Side-chain substitutions in a minibinder against a Mesorhizobium PAP2 family phosphatase

The starting design was a helical minibinder of 63 residues, sitting across a helical patch of a PAP2 family phosphatase from an unclassified Mesorhizobium. All structures and binding effects described here were computed, and none was measured.

Target sequence: MPPGPDQTRDEIANLLAKQDQVDERRNRREEIERQDTLDLSDFTRPLCIENVAGFEATESLFSTILQLCEYVGLQYKDMYGRTRPSMIDPTLRPMLPVPPHSSYPSNHAFQCTSLALVFERFFPQHPATEELHRVAARLAENREWAGLHYESDTAAGKLLAERFLPFLVDACTELMREAQSEWN

Starting binder: MMSFDEMREQAARLADALSKMSLDSARKYLEYLRRLNPEFARLVVEFLAESNEDYEEVAEELR

The binder's first helix laid Gln10 and Leu14 against target Tyr71, while its second brought Tyr29 and Tyr32 to a hydrophobic surface formed by target Leu68, Val72, Phe164 and Phe167. Around this, binder Met2, Lys28 and Asn37 made polar contacts with target Asp78, Asp170 and Gln75, respectively. Throughout, residues numbered 40 or lower are the binder's, and higher ones are the target's. Each candidate was built on the best design so far, the baseline, and compared with it.

The first candidate was Tyr29→Arg + Phe40→Leu. Tyr29 had touched target Leu68, Val72 and Phe164 and hydrogen-bonded to the Leu68 backbone, while Phe40 rested against Gln75. The pair produced far looser predicted binding than the baseline. The model could not place this binder reliably, so its contacts were unknown. Putting a charge against a hydrophobic surface was a plausible cause, though the smaller residue at 40 may also have mattered.

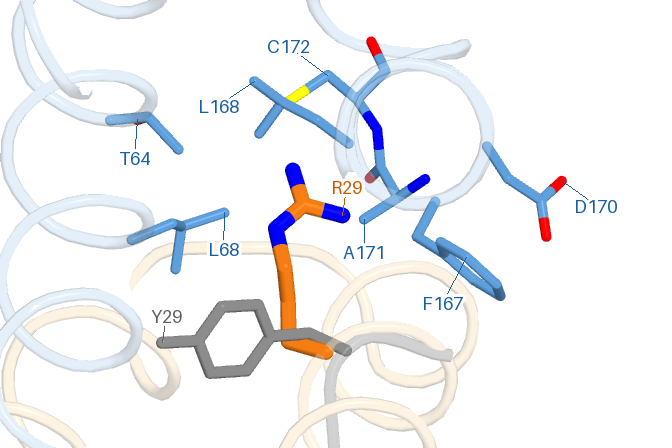
Tyr29→Arg laid onto the earlier design's pose near target Leu68, Phe167 and Ala171, with the old side chain gray, the new one orange and target residues blue. The close-ups each come from a single predicted structure, whose polar contacts are dashed; the discussion ignores those that don't recur across predictions.

Next came Leu14→Val + Arg35→Lys. Leu14 had leaned on target Tyr71, and Arg35 only grazed Phe167. Given these substitutions, the binder was expected to bind worse. Val14 just brushed Gln67, Leu68 and Tyr71, Lys35 found no lasting partner, and the Met21 contact with Leu68 disappeared. Valine was probably too short to fill leucine's place, although its effect was not isolated.

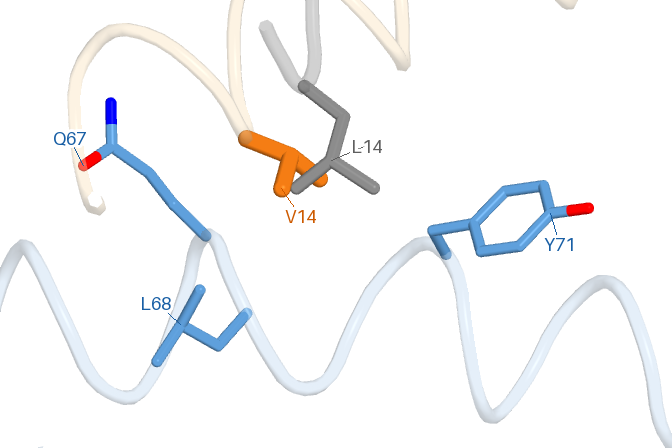
Leu14→Val beside target Gln67, Leu68 and Tyr71.

Met1→Ser changed the binder's first residue, which had only skimmed target Asp78. For this variant, the modelled interface bound far worse. Ser1 held no consistent contact, and neighboring Met2 lost its backbone hydrogen bond to Asp78, while a few contacts formed elsewhere. These changes did not readily explain so large a drop.

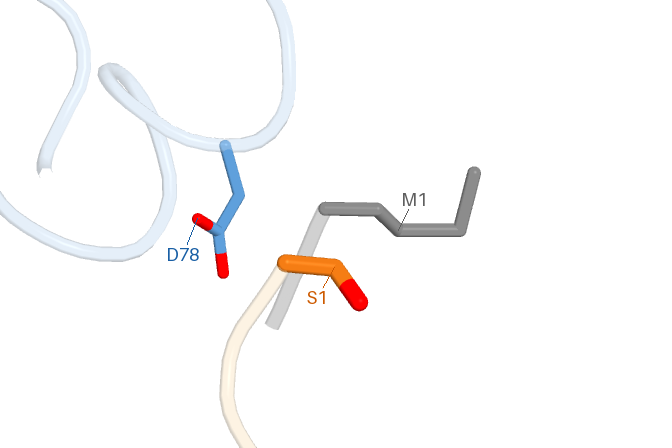
Met1→Ser near target Asp78.

Asn37→Asp altered the loop residue that had hydrogen-bonded to target Gln75. Per the model, binding moved sharply downward. Asp37 bonded to Tyr71 instead, and the Leu14 contact with Tyr71 and the Phe40 contact with Gln75 were lost. Aspartate is about the size of asparagine, but it is charged and its side chain cannot donate a hydrogen bond, which may have favored a different partner and a poorer fit.

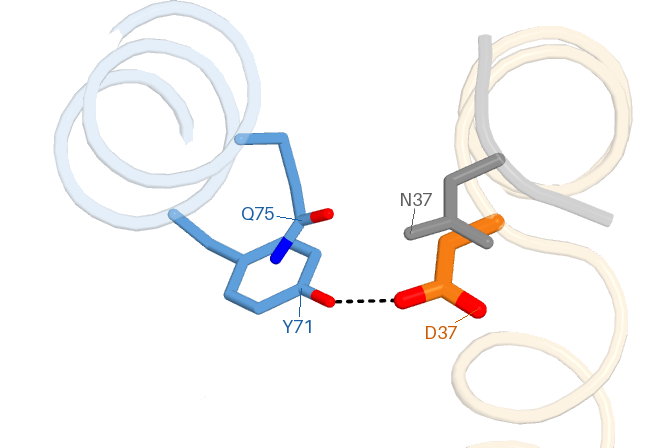
Asn37→Asp with target Tyr71 and Gln75.

In Met1→Ser + Tyr32→Phe, the terminal substitution was paired with removal of a hydroxyl. Met1 had grazed target Asp78, while Tyr32 had touched Val72, Phe164 and Phe167 and hydrogen-bonded to Tyr76. It seemed from the prediction that this variant bound much less strongly than the baseline. Ser1 still grazed Asp78, and Phe32 kept the ring contacts without the hydrogen bond. Since Met1→Ser alone had also caused a large drop, the missing hydroxyl could not be singled out.

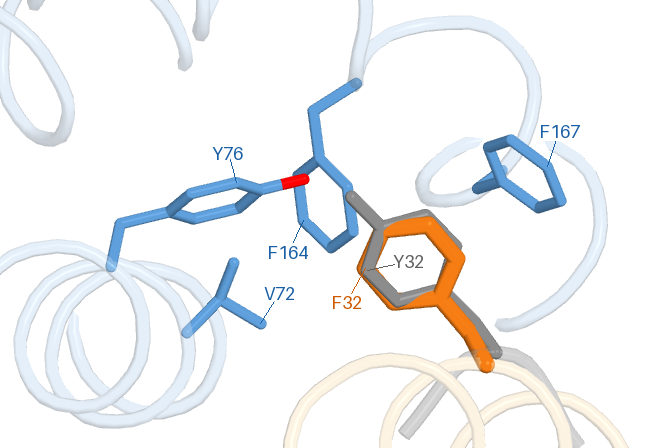
Tyr32→Phe among target Val72, Tyr76, Phe164 and Phe167.

Met2→Thr + Asn37→Ala followed. Met2 had lain against target Asp78 and bonded to it through its own backbone, and Asn37 had bonded to Gln75. The model suggested that the pair greatly hindered recognition of the target. Thr2 no longer engaged the target consistently, and Ala37 touched Gln75 without a hydrogen bond. Either lost polar link, or both, could have been responsible.

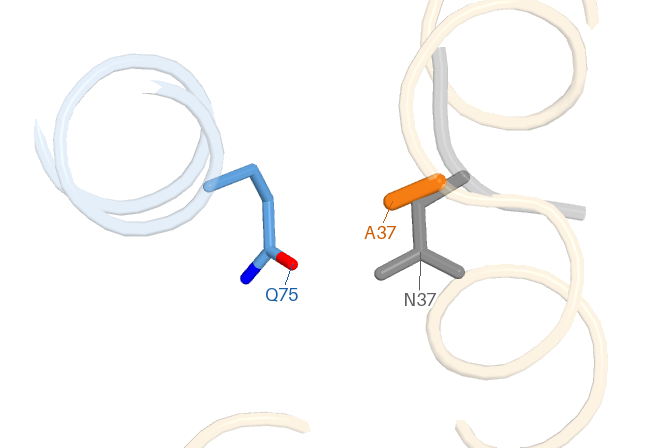
Asn37→Ala next to target Gln75.

Ser25→Gly removed a second-helix side chain that had hydrogen-bonded to the backbone of target Ala171. Compared with the baseline, it produced tighter predicted binding and was carried forward. Gly25 had only a faint contact with Ala171, but Met21 now reached Thr64 and Ala171, and Phe40 reached Tyr71, although Met2 lost its bond to Asp78. Glycine usually costs helix stability, but here the space it freed may have allowed a closer fit worth more than the serine's hydrogen bond.

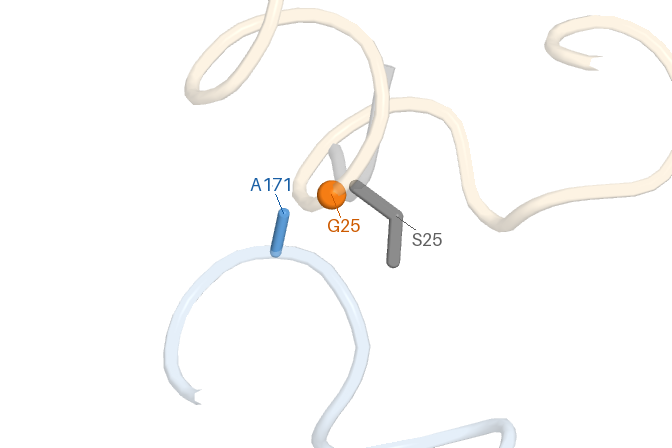
Ser25→Gly facing target Ala171.

On that design came Met21→Leu + Tyr29→Ile. Met21 had touched target Thr64, Leu68 and Ala171, and Tyr29 still had its contacts with Leu68, Val72 and Phe164. With both substitutions, the binder was expected to bind better, and it became the baseline. Leu21 settled against Ala171 and Cys172, and Ile29 against Phe164 and Ala171. Met2 regained its bond to Asp78 and Gln10 reached Leu74, while the Lys28 salt bridge to Asp170 was lost. Compact aliphatic side chains probably suited the nonpolar surface around Ala171, but neither substitution could be credited alone.

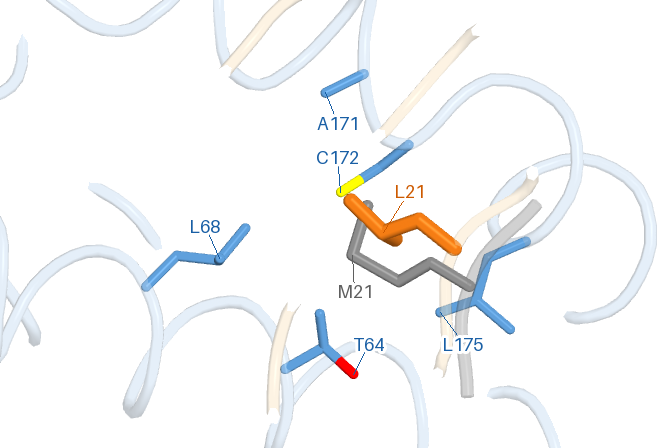
Met21→Leu among target Thr64, Leu68, Ala171, Cys172 and Leu175.

Leu14→Ile swapped in an isomer where leucine now touched both target Leu68 and Tyr71. The variant's interface was predicted to bind worse. Ile14 met Gln67 and Tyr71, and the binder moved on the target, bringing Arg13 to Gln67 while Met2 left Asp78 and Gln10 left Leu74. Like valine, isoleucine branches close to the backbone, a shape that apparently fitted this spot less well.

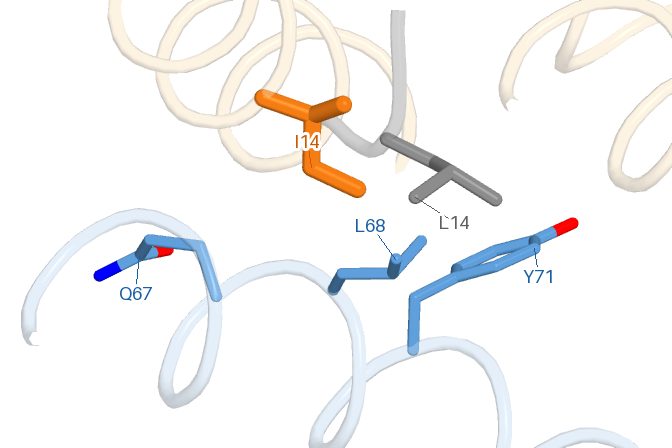
Leu14→Ile against target Gln67, Leu68 and Tyr71.

Lys20→Tyr + Ser22→Arg changed two residues at the end of the first helix. Lys20 had hydrogen-bonded to target Gln67, and Ser22 had brushed Glu174. Per the model, binding moved neither up nor down, and the baseline stayed. Tyr20 had no regular partner, while Arg22 formed a salt bridge with Asp170 and a hydrogen bond to its backbone. Lys28 also bridged to Asp170, but Leu21 lost Ala171 and Cys172, so gains and losses may have cancelled.

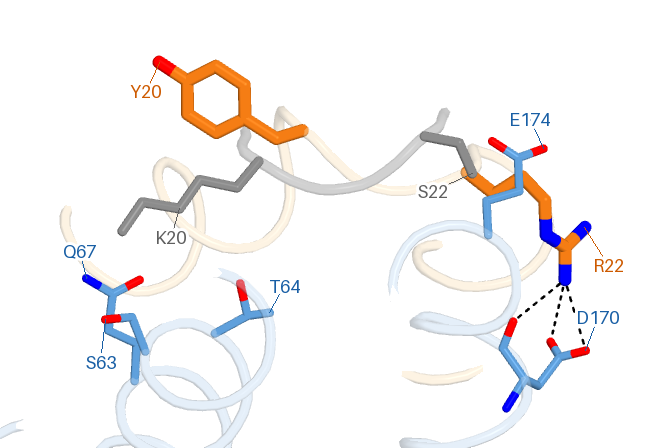
Ser22→Arg and Lys20→Tyr near target Gln67, Asp170 and Glu174.

Met1→Ser was then applied to the current baseline, where Met1 again only skimmed target Asp78. In the model, this variant seemed to bind about as strongly as the baseline, and it was not adopted. Ser1 made the same glancing contact. The earlier penalty evidently depended on the surrounding design, which argued against a specific need for methionine here.

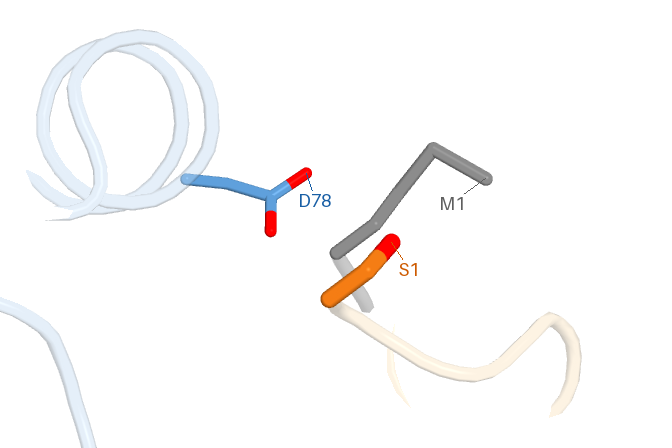
Met1→Ser beside target Asp78.

Met2→Ile replaced the side chain of the residue that touched target Asp78 and bonded to it through the backbone. The model suggested that this did not affect recognition, so Met2 stayed. Ile2 preserved both interactions, and Gln10 added a hydrogen bond to Gln75. A backbone bond can survive a substitution if the chain stays in place, which isoleucine apparently allowed and threonine, in its paired candidate, had not.

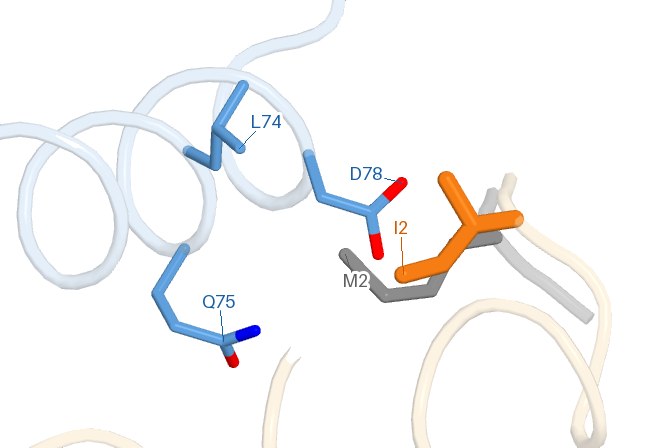
Met2→Ile with target Leu74, Gln75 and Asp78.

Asn37→Asp was also tried on this baseline, in which Asn37 still bonded to target Gln75. It produced looser predicted binding. Asp37 again turned to Tyr71, and the binder repositioned, with Arg13 engaging Gln67 and Glu70 as Met2 and Gln10 let go of Asp78 and Leu74. The same change of partner in two backgrounds suggested that the neutral amide helped keep the binder in register.

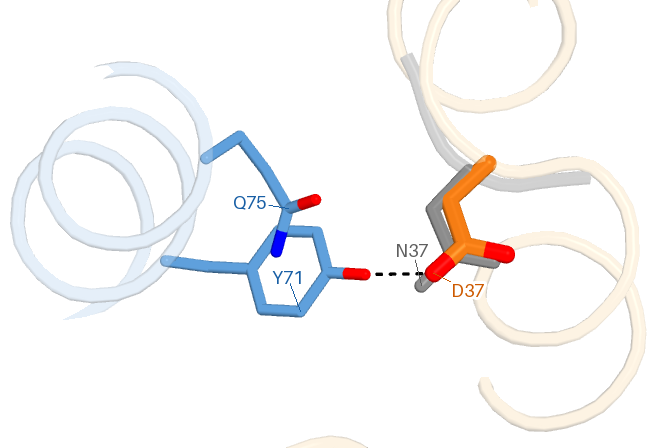
Asn37→Asp near target Tyr71 and Gln75, with the old binder laid onto the new pose.

Arg13→Val + Leu36→Phe came next. Arg13 had lain along target Tyr71, and Leu36 against Tyr76 and Met79. With this pair, the binder was expected to bind far worse. Yet Val13 still touched Tyr71, and Phe36 kept leucine's partners while adding Gln75, so the contacts did not explain the drop. The ring may have been too bulky, or arginine's length and charge may have mattered.

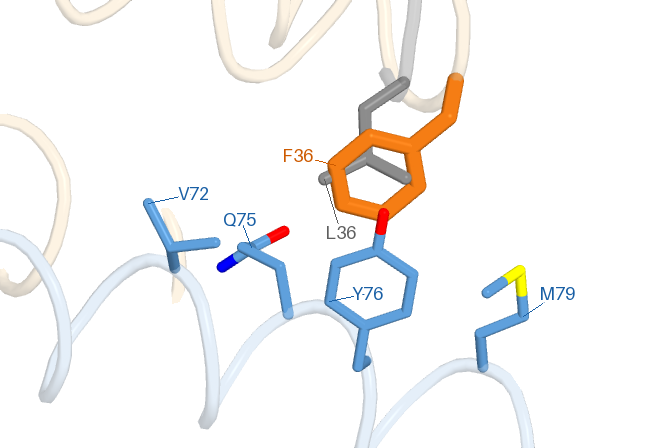
Leu36→Phe among target Val72, Gln75, Tyr76 and Met79.

Ala17→Trp put a large ring where alanine had touched target Gln67. For this variant, the modelled interface bound no differently, and alanine was retained. Trp17 spread over Ser63, Thr64 and Gln67, and Ile29 reached Leu68, but Lys20 lost its hydrogen bond and Leu21 lost Ala171 and Cys172. There appeared to be room for bulk at this polar edge, though it came at the expense of other contacts.

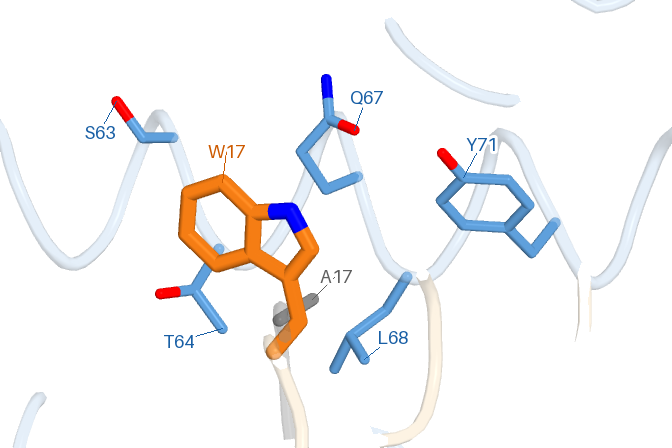
Ala17→Trp beside target Ser63, Thr64 and Gln67.

Leu36→Ala shortened the side chain that had rested against target Tyr76 and Met79. Per the model, binding fell steeply. Ala36 still touched Tyr76 but no longer reached Met79, and Tyr32 lost its hydrogen bond to Tyr76. Leucine probably filled this hydrophobic corner and steadied the neighboring tyrosine in a way that a methyl group could not.

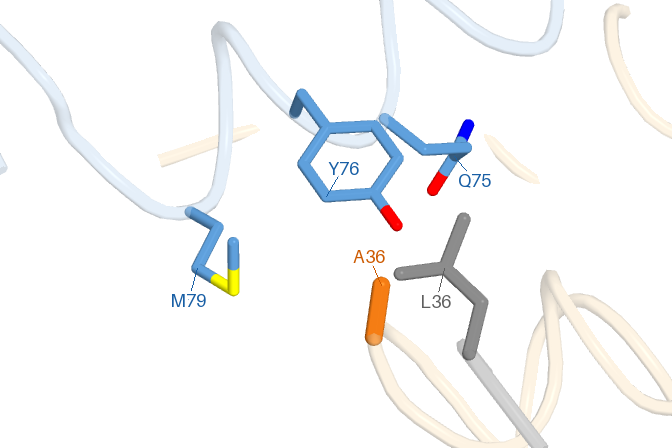
Leu36→Ala facing target Gln75, Tyr76 and Met79.

Leu14→Ile + Tyr32→Phe combined two conservative substitutions. Leu14 had touched target Leu68 and Tyr71, while Tyr32 had bonded to Tyr76 and touched Phe164 and Phe167. The variant appeared in the model to bind less strongly than the baseline. Ile14 kept leucine's partners, Phe32 met all three aromatic residues without the hydrogen bond, and Lys20 lost its bond to Gln67. Leu14→Ile alone had already lowered predicted binding, so the hydroxyl's value remained unsettled.

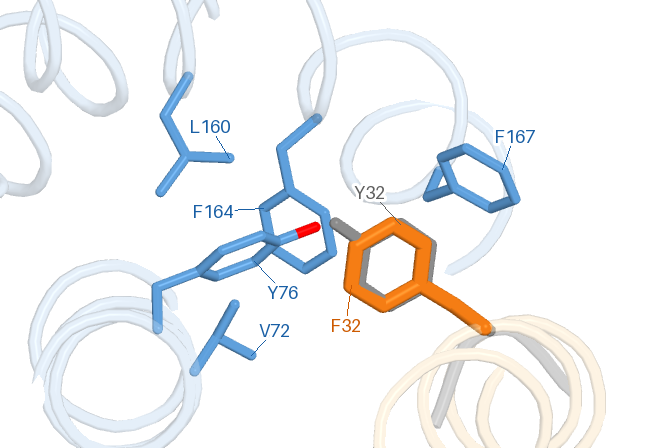
Tyr32→Phe among target Tyr76, Phe164 and Phe167.

The best design overall was therefore Met21→Leu + Ser25→Gly + Tyr29→Ile, with a confidently modelled interface and better predicted binding than the start.

Final binder: MMSFDEMREQAARLADALSKLSLDGARKILEYLRRLNPEFARLVVEFLAESNEDYEEVAEELR

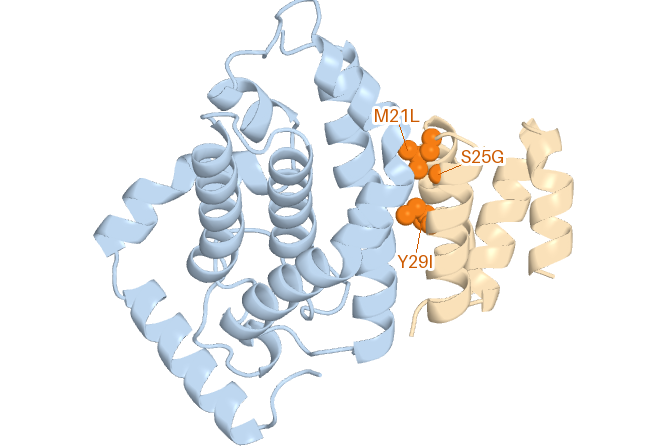
The final complex, with the target pale blue, the binder pale orange and the side chains that differ from the start as orange spheres.

For this target, the predictions favored close nonpolar packing at the center. On the binder, that meant glycine at 25 and, as a pair, leucine at 21 and isoleucine at 29, facing target Phe164, Ala171 and Cys172. They also favored leucine at 14 against target Leu68 and Tyr71, and leucine at 36 against Tyr76 and Met79. Every candidate kept an aromatic ring at binder position 32, which met target Phe164 and Phe167 in the best design, and phenylalanine showed no advantage over tyrosine there. At the edge, the preferred arrangement had binder Asn37 bonded to target Gln75, with methionine or isoleucine at 2 beside Asp78.

The predictions argued against aspartate at binder position 37, alanine at 36 and side chains branched near the backbone at 14. Arginine at 29, phenylalanine at 36 and valine at 13 were also suspect, though each was seen only alongside another substitution. Extra bulk at 17 brought no predicted gain, nor did the pair that added a salt bridge from 22, so additional contacts alone were a poor guide to a better fit.